# Fitting a minibinder to a Roadblock/LAMTOR2 domain protein

The target is a Roadblock/LAMTOR2 domain-containing protein from Chloroflexota, possibly just one domain of it: MNTLETLIQEIRNELGADFISTDIVGMDGLSIAGGSANPDFDAAKASARFAMVMNLAAKSSDKMNMGAVDHNLVTTDQAYVITRFLGDNSYYWGLAITRNAVLGLAYILMDDYAERIWEAIPR

The starting design is a helical minibinder of 81 residues: SDDEKEKLLKRVYKILKRRFKRLLKRVKKNGKPEEAKRKAKKLRRYFKEFMKEYKVKPGNKKLLKEFDTATDKFLQEIESQ

Predicted complex (target, then binder):
């Protein structure tokens, strides 16, 4: 299991039952690593759709002169979906967790892991 | 439960302290103190927002103060690099 896969497994273990899915995604919408606790979750479709969300957020912030985008949160009836730019923003990290999750913990965990995940991306 | 909340708070505090150590190590290695200061202030905001979102017993205000003190000490150490 490579370093990136190991880091993903650690996040999954930290979130336990609150974990739904995670992916490390290029801005072209293609996932390079990830995992899901839900076999019916279409990770490829979600990765592509949220790449579009992240691209639009970055473009919108730039047009509004609001600076760099750090992350995006989508709250649905079923989940919190957090998407966060990594490193030079050539990749983003998507994490879906249940509505029972402590959102603040998820943010803190992602901040703790983000740099290591970025450094582990083969490039 | 209150016991579970306290365990969670201590876990969060350990994660944030570990992050400060990583930031300081990186500044010593590559000399980017302004980026490290910005990240440390972001962590301070995250912890304060966590404390608001997850109501904490009065005894746990001690951990908030300890974290604020640790953040100030970290920022002073960055200034000396």
């Amino acid at each position: 299991m490579n370093t990136l896969e190991t880091l993903i497994q650690e996040i999954r273990n930290e979130l336990g039952a609150d974990f739904i899915s995670t992916d490390i995604v290029g801005m072209d919408g293609l996932s390079i690593a990830g995992g899901s606790a839900n076999p019916d979750f279409d990770a490829a479709k979600a990765s592509a759709r949220f790449a579009m969300v992240m691209n639009l957020a970055a473009k919108s912030s730039d047009k509004m002169n609001m600076g760099a985008v750090d992350h995006n949160l989508v709250t649905t009836d079923q989940a919190y979906v957090i998407t966060r730019f990594l490193g030079d923003n050539s990749y983003y990290w998507g994490l879906a967790i249940t509505r029972n999750a402590v959102l603040g913990l998820a943010y803190i965990l992602m901040d703790d892991y983000a740099e290591r995940i970025w450094e582990a991306i083969p490039r | 439960s209150d016991d579970e909340k306290e365990k969670l708070l201590k876990r969060v505090y350990k994660i944030l302290k570990r992050r400060f150590k990583r930031l300081l190590k990186r500044v010593k290695k590559n000399g980017k103190p302004e980026e490290a200061k910005r990240k440390a202030k972001k962590l301070r905001r995250y912890f304060k927002e966590f404390m608001k979102e997850y109501k904490v017993k009065p005894g746990n205000k001690k951990l908030l103060k300890e974290f604020d003190t640790a953040t100030d000490k970290f920022l002073q150490e960055i200034e000396s690099q």

The site on the target is largely helical. A loop carrying Ala101 and Val102 leads into a mostly nonpolar stretch of Leu103, Gly104, Leu105, Tyr107, Ile108 and Leu109. A charged stretch follows, with Asp111, Asp112, Glu115, Arg116 and Glu119. The target's Glu14 in a helix, Asp70 in a loop and Arg84 in a strand complete the site.

Every structure and outcome here is computed, and none comes from an assay. Each mutant is made from the baseline, the best design up to that point, and compared with it. All mutations are in the binder.

## Nonpolar side chains on helices 1 and 2

What does V12I, in helix 1, do to the starting design?

Prediction: The mutant is a poorer predicted binder, so Val12 stays. Isoleucine adds one carbon to a branched side chain. Neither design can be placed on the target with confidence, so contacts cannot explain the difference.

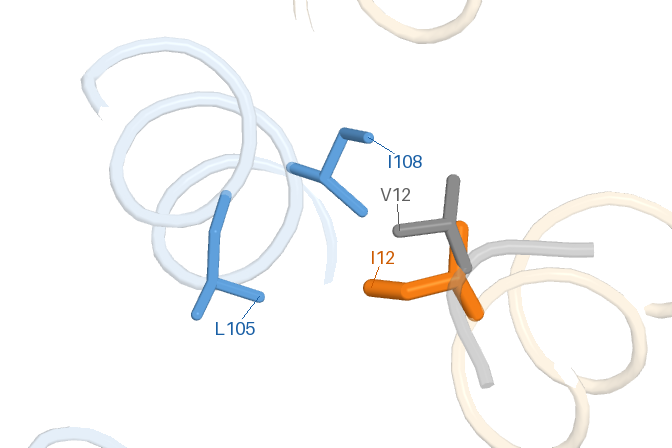
V12I near the target's Leu105 and Ile108, with the old side chain gray, the new one orange and target residues blue, as in all the close-ups. Only one of the repeated predictions is pictured each time, with dashes for its possible hydrogen bonds; a bond that most other predictions lack is treated as absent in the text.

How does Y46L, in helix 2, fare?

Prediction: It gives a better predicted binder and becomes the baseline. The design with Tyr46 has no reliable placement, whereas this one settles on the site with Leu46 against the target's Asp111. A smaller side chain without the ring and hydroxyl may let helix 2 sit more comfortably on the target.

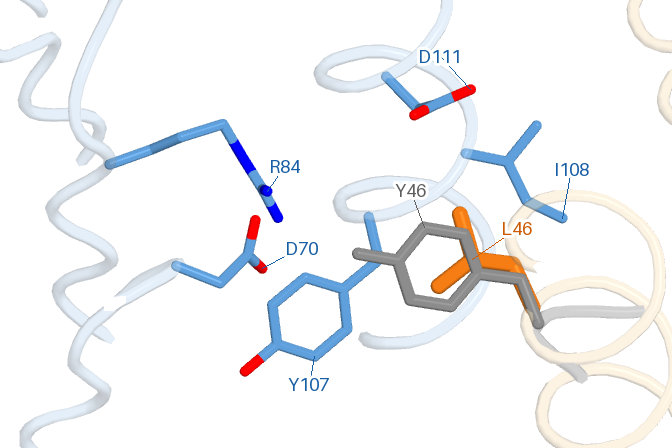
Y46L with the target's Asp70, Arg84, Tyr107, Ile108 and Asp111.

## The acidic residues and the patch around Gly104

What happens with K42A, in helix 2?

Prediction: This is a far poorer predicted binder, and Lys42 is kept. The lysine forms salt bridges with the target's Asp70 and Asp111, despite the like charge of the target's Arg84 nearby. Alanine has neither the reach nor the charge for this, and the binding pose becomes uncertain. The salt bridges appear to help fix helix 2 in place.

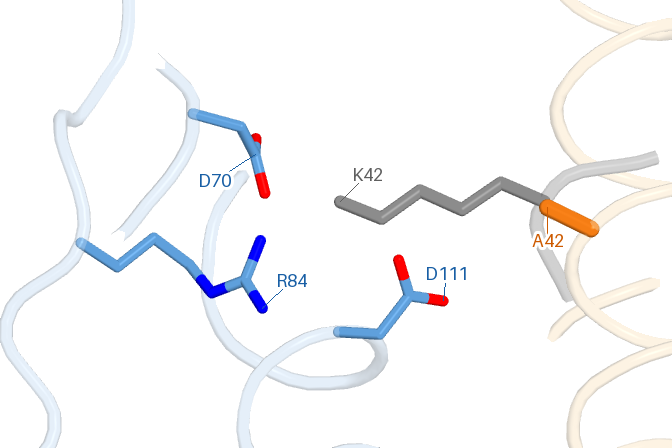
K42A with the target's Asp70, Arg84 and Asp111.

What comes of combining R19E and R26E in helix 1 with F50D in helix 2?

Prediction: The result is a far poorer predicted binder, and the baseline stands. In the baseline, Arg19 pairs with the target's Asp111 and Glu115, hydrogen-bonds to the Asp111 backbone and rests on Asp112. Arg26 pairs with the target's Glu115 and Glu119, while Phe50 covers its Val102, Gly104 and Ile108. The mutant has no dependable pose. Acids facing acids and a charge on a nonpolar patch are both plausible causes, but their effects cannot be separated.

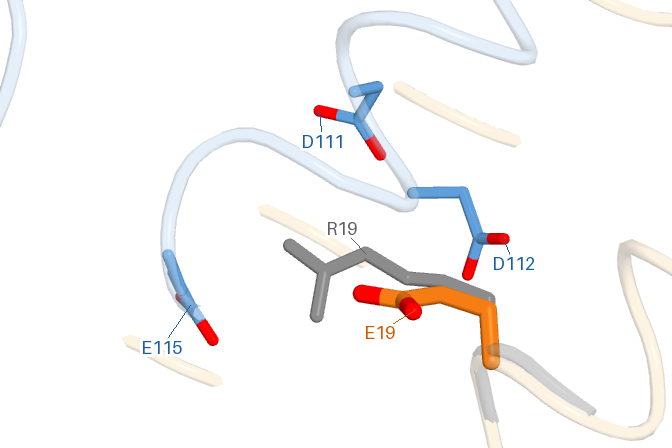
R19E, laid onto the earlier design's pose, with the target's Asp111, Asp112 and Glu115.

What about R26M in helix 1, together with F50M and E53K in helix 2?

Prediction: These also make a far poorer predicted binder, and none is kept. No convincing placement remains. Methionine cannot form the salt bridges of Arg26, and it is more flexible than the Phe50 ring. Glu53 hydrogen-bonds to the backbone of the target's Leu103 and Gly104. Exposed backbone NH groups near the start of a helix generally welcome a carboxylate, so lysine is probably a mismatch, though any of these mutations could be responsible.

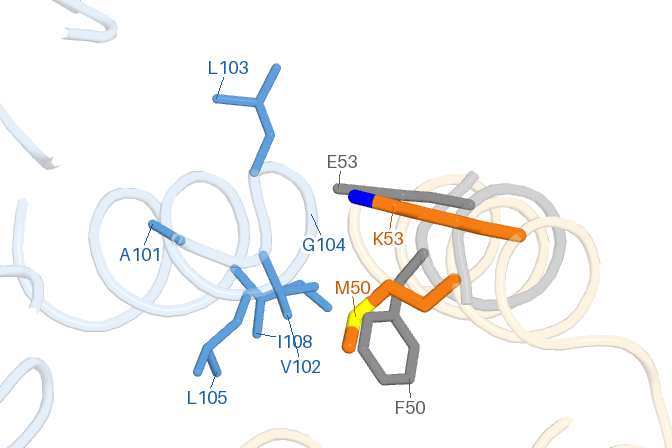
F50M and E53K, laid onto the earlier design's pose, with the target's Ala101 through Leu105 and Ile108.

## Around the target's Val102 and Asp111

How does L8Y, early in helix 1, compare?

Prediction: Tyrosine makes a far poorer predicted binder, so Leu8 remains. The leucine lies against the target's Val102, and with tyrosine the model can no longer place the binder confidently. A broad, rigid ring with a polar tip may not fit this nonpolar spot.

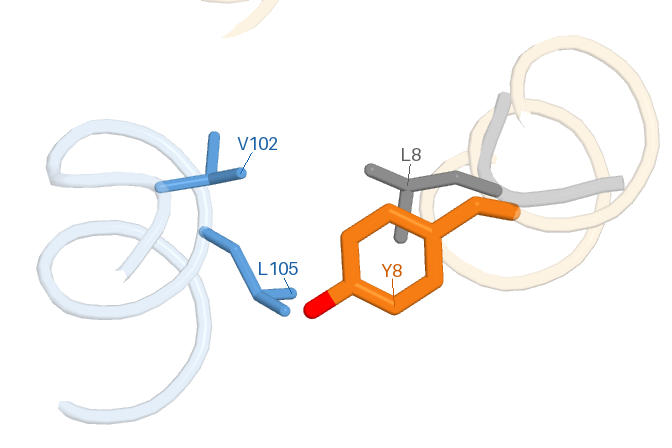
L8Y, laid onto the earlier design's pose, with the target's Val102 and Leu105.

What is the effect of L43A, in helix 2?

Prediction: The mutant is a better predicted binder and takes over as the baseline. Leucine and alanine both only graze the target's Asp111, and the changes appear elsewhere. The binder's Arg19 now packs against that aspartate, and its Leu46 reaches the target's Tyr107. Removing bulk may let these residues settle closer.

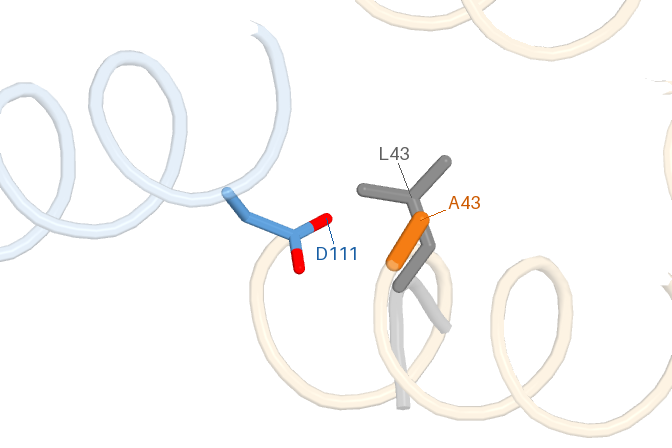
L43A with the target's Asp111.

What does L8M do in helix 1?

Prediction: Methionine yields a better predicted binder and is carried forward. The contact at position 8 moves from the target's Val102 to its Leu105, and the binder's Ile15 gains contact with the target's Ile108 and Leu109. This comes despite the binder's Arg18 approaching the target's Arg116, a like charge. A flexible nonpolar chain may adapt here in a way that tyrosine cannot.

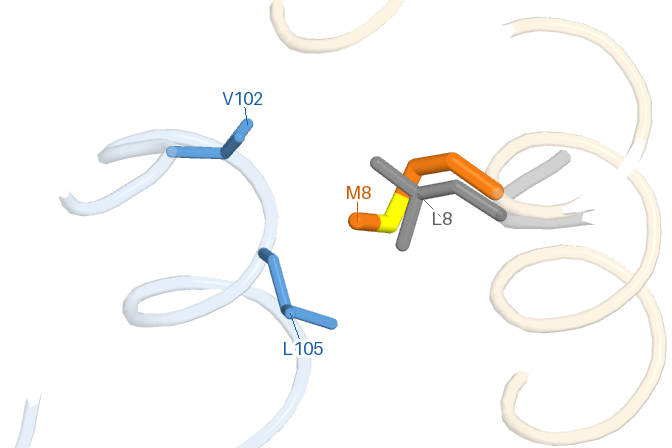
L8M with the target's Val102 and Leu105.

## The charged stretch and the nonpolar patch

How does R26K, in helix 1, compare with the baseline?

Prediction: It is about equal as a predicted binder, and Arg26 stays. Like arginine, lysine lies against the target's Glu115 and forms salt bridges with Glu115 and Glu119. Either long, positive side chain seems to serve.

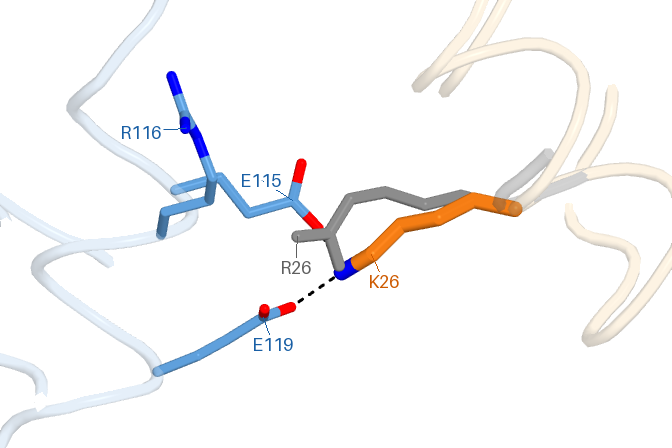
R26K with the target's Glu115, Arg116 and Glu119.

What if R26K is joined by F50L in helix 2 and L64F in helix 3?

Prediction: The combination is a poorer predicted binder and is set aside. Lys26 keeps only its salt bridge to the target's Glu115. Leu50 covers the target's Gly104 and Ile108 but misses Val102, which Phe50 reaches. Position 64 has no lasting target contact with either side chain.

The binder's Ile15 also loses the target's Ile108, Leu109 and Asp112, although Arg19 gains a salt bridge to Asp112 and Lys42 packs against Asp111. Since R26K alone is neutral, the other mutations or the combination probably account for the decline.

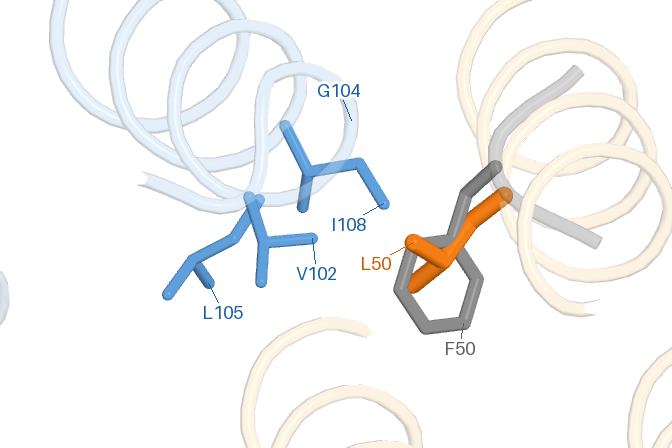
F50L with the target's Val102, Gly104, Leu105 and Ile108.

What follows from K21Q in helix 1 with Y54L in helix 2?

Prediction: Together they make a better predicted binder, the new baseline. Position 21 makes no regular contact with the target before or after, and Leu54 meets the target's Val102 as Tyr54 does. The binder's Met8 now reaches Val102 too, Phe50 adds the target's Leu105, and Lys42 packs against its Asp111.

In exchange, Ile15 leaves the target's Ile108 and Leu109, and Arg18 loses a salt bridge to its Asp112. The smaller leucine may allow closer packing around Val102, but neither mutation is tested alone.

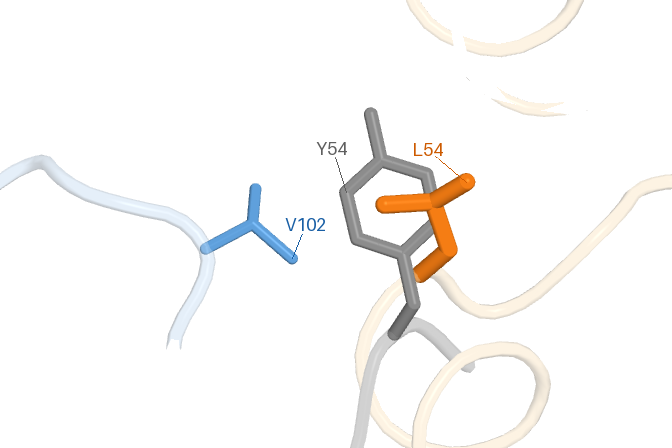
Y54L with the target's Val102.

What happens with R19L, in helix 1?

Prediction: A far poorer predicted binder results, and Arg19 is retained. The arginine packs against the target's Asp111 and Asp112, and holds Asp111 through both a salt bridge and a backbone hydrogen bond. Leucine only brushes these aspartates and cannot make either polar interaction. This single mutation suggests that Arg19 is an anchor, which also fits the outcome of the mutant containing R19E.

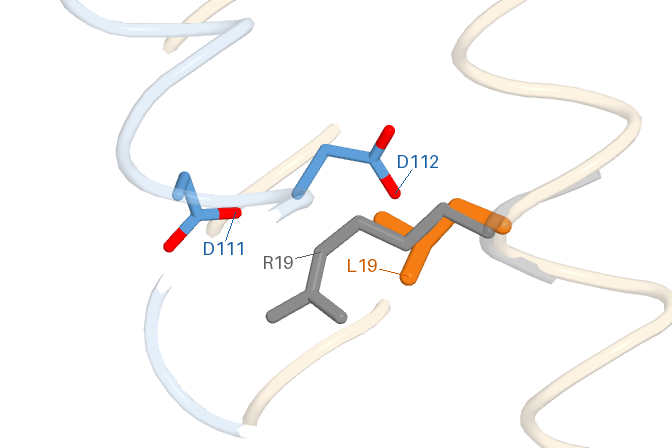
R19L with the target's Asp111 and Asp112.

How does K41R, in helix 2, fare?

Prediction: The mutant is much the same as a predicted binder, and the baseline keeps Lys41. Unlike neighbouring Lys42, neither side chain here stays in contact with the target. The swap also preserves the charge, so little changes at the interface.

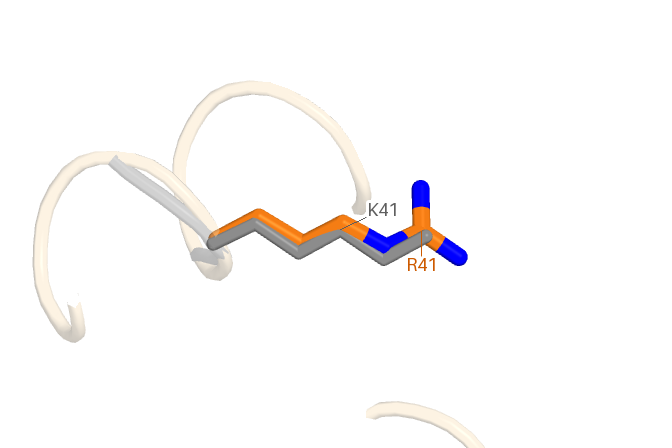
K41R, with no target residue close enough to be drawn.

## Across the binding face

What do M8L in helix 1 and E35R and F50L in helix 2 do together?

Prediction: They produce a better predicted binder, and all three are carried forward. Glu35 has no consistent partner on the target, whereas Arg35 forms a salt bridge with its Glu115. The binder's Arg19 gains one with the target's Asp112.

Nonpolar contact shrinks, as Leu8 keeps the target's Val102 but loses Leu105, and Leu50 keeps Gly104 and Ile108 but loses Val102 and Leu105. Better charge matching may outweigh this, though no mutation can be credited alone. F50L also appears in an earlier, poorer mutant, so its own value is unsettled.

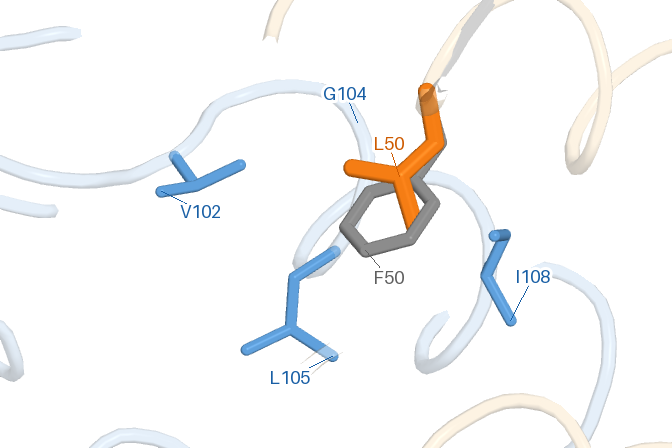
F50L with the target's Val102, Gly104, Leu105 and Ile108.

What comes of K42R, L50I and L54P, all in helix 2?

Prediction: This mutant is a far poorer predicted binder and is dropped. Arg42 preserves the lysine's salt bridges to the target's Asp70 and Asp111. Ile50 keeps the target's Gly104 but trades Ile108 for Val102, while Pro54 loses the Val102 contact of Leu54.

Elsewhere, the binder's Val12 parts from the target's Ile108, Leu46 parts from its Asp111, and Arg19 loses its salt bridge to Asp111. Proline tends to disrupt helices and is a reasonable suspect, but it is not tested separately.

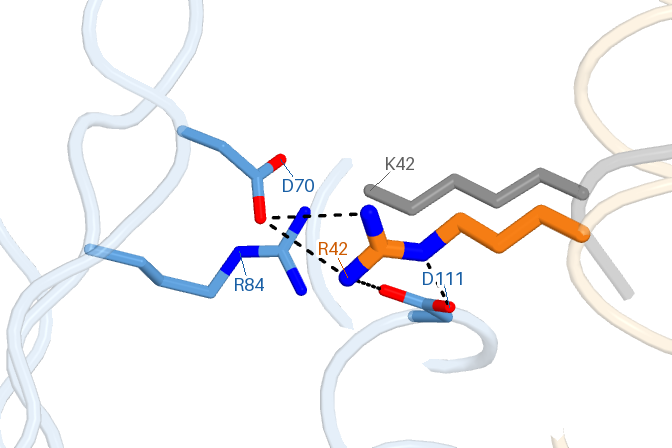
K42R with the target's Asp70, Arg84 and Asp111.

How do L8A and R11E in helix 1 fare alongside R35K in helix 2?

Prediction: They give a far poorer predicted binder, leaving the baseline unchanged. Ala8 no longer reaches the target's Val102. Arg11 makes a salt bridge and a backbone hydrogen bond with the target's Glu14, and Glu11 replaces these with a like-charge encounter. Lys35 keeps the salt bridge to the target's Glu115, and Ile15 gains contact with its Asp112. The contacts point to positions 8 and 11 without distinguishing between them.

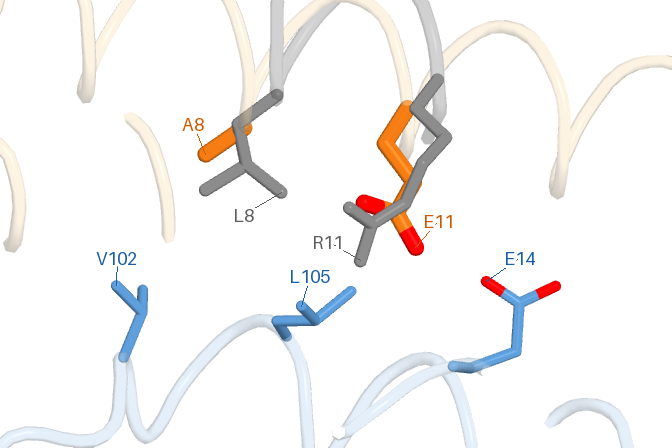
R11E and L8A with the target's Glu14, Val102 and Leu105.

What about L23I in helix 1, E49F in helix 2 and T69K in helix 3?

Prediction: The mutant is roughly level with the baseline as a predicted binder and is not adopted. Positions 23 and 69 have no sustained target contact before or after. Nor does Glu49, but Phe49 lies across the target's Leu103, Gly104 and Tyr107. Meanwhile, Arg19 stops packing against the target's Asp111. The gain and loss may cancel, so added contact need not improve a prediction.

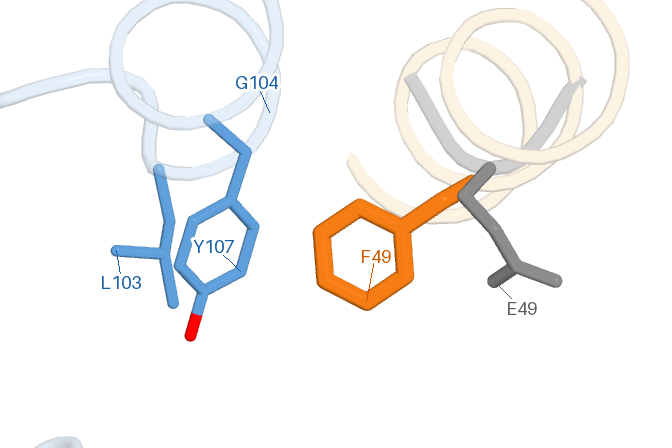
E49F with the target's Leu103, Gly104 and Tyr107.

## What this target wants from a binder

The best design overall carries K21Q, E35R, L43A, Y46L, F50L and Y54L, with position 8 back at leucine: SDDEKEKLLKRVYKILKRRFQRLLKRVKKNGKPERAKRKAKKARRLFKELMKELKVKPGNKKLLKEFDTATDKFLQEIESQ

It is a far better predicted binder than the starting design, and its interface is modelled with confidence.

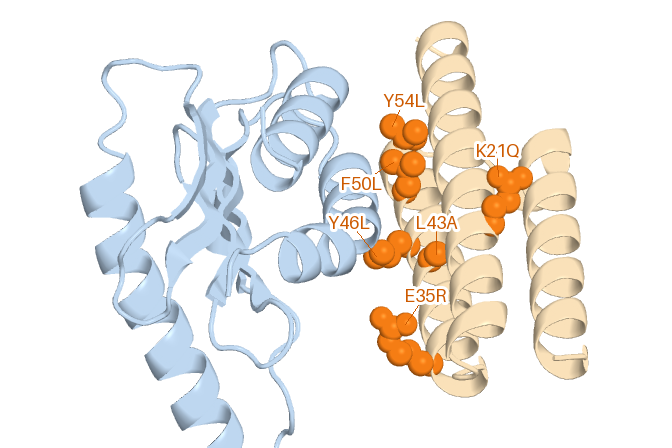
The final complex, with the target pale blue, the binder pale orange and side chains that differ from the start as orange spheres.

The predictions favor long, positive side chains facing the target's acids. The clearest evidence is for the binder's Arg19, at the target's Asp111 and Asp112, and Lys42, at its Asp70 and Asp111. The binder's Arg11 pairs with Glu14, Arg22 with Asp112, Arg35 with Glu115, and Arg26 with Glu115 and Glu119. Lysine does about as well at position 26.

On the nonpolar patch, the predictions favor medium-sized aliphatic side chains. The binder's Leu8 and Leu54 meet the target's Val102, while Val12, Leu16, Leu46 and Leu50 gather around its Ile108. Methionine also suits position 8, and small alanine is favored over leucine at 43. The binder's Glu53 supplies hydrogen bonds to the backbone of the target's Leu103 and Gly104.

The predictions argue against uncharged replacements such as leucine at 19 or alanine at 42, and against tyrosine at 8 or 46. On evidence from combined mutants only, they also discourage acids at 11, 19, 26 or 50, alanine at 8, lysine at 53 and proline at 54.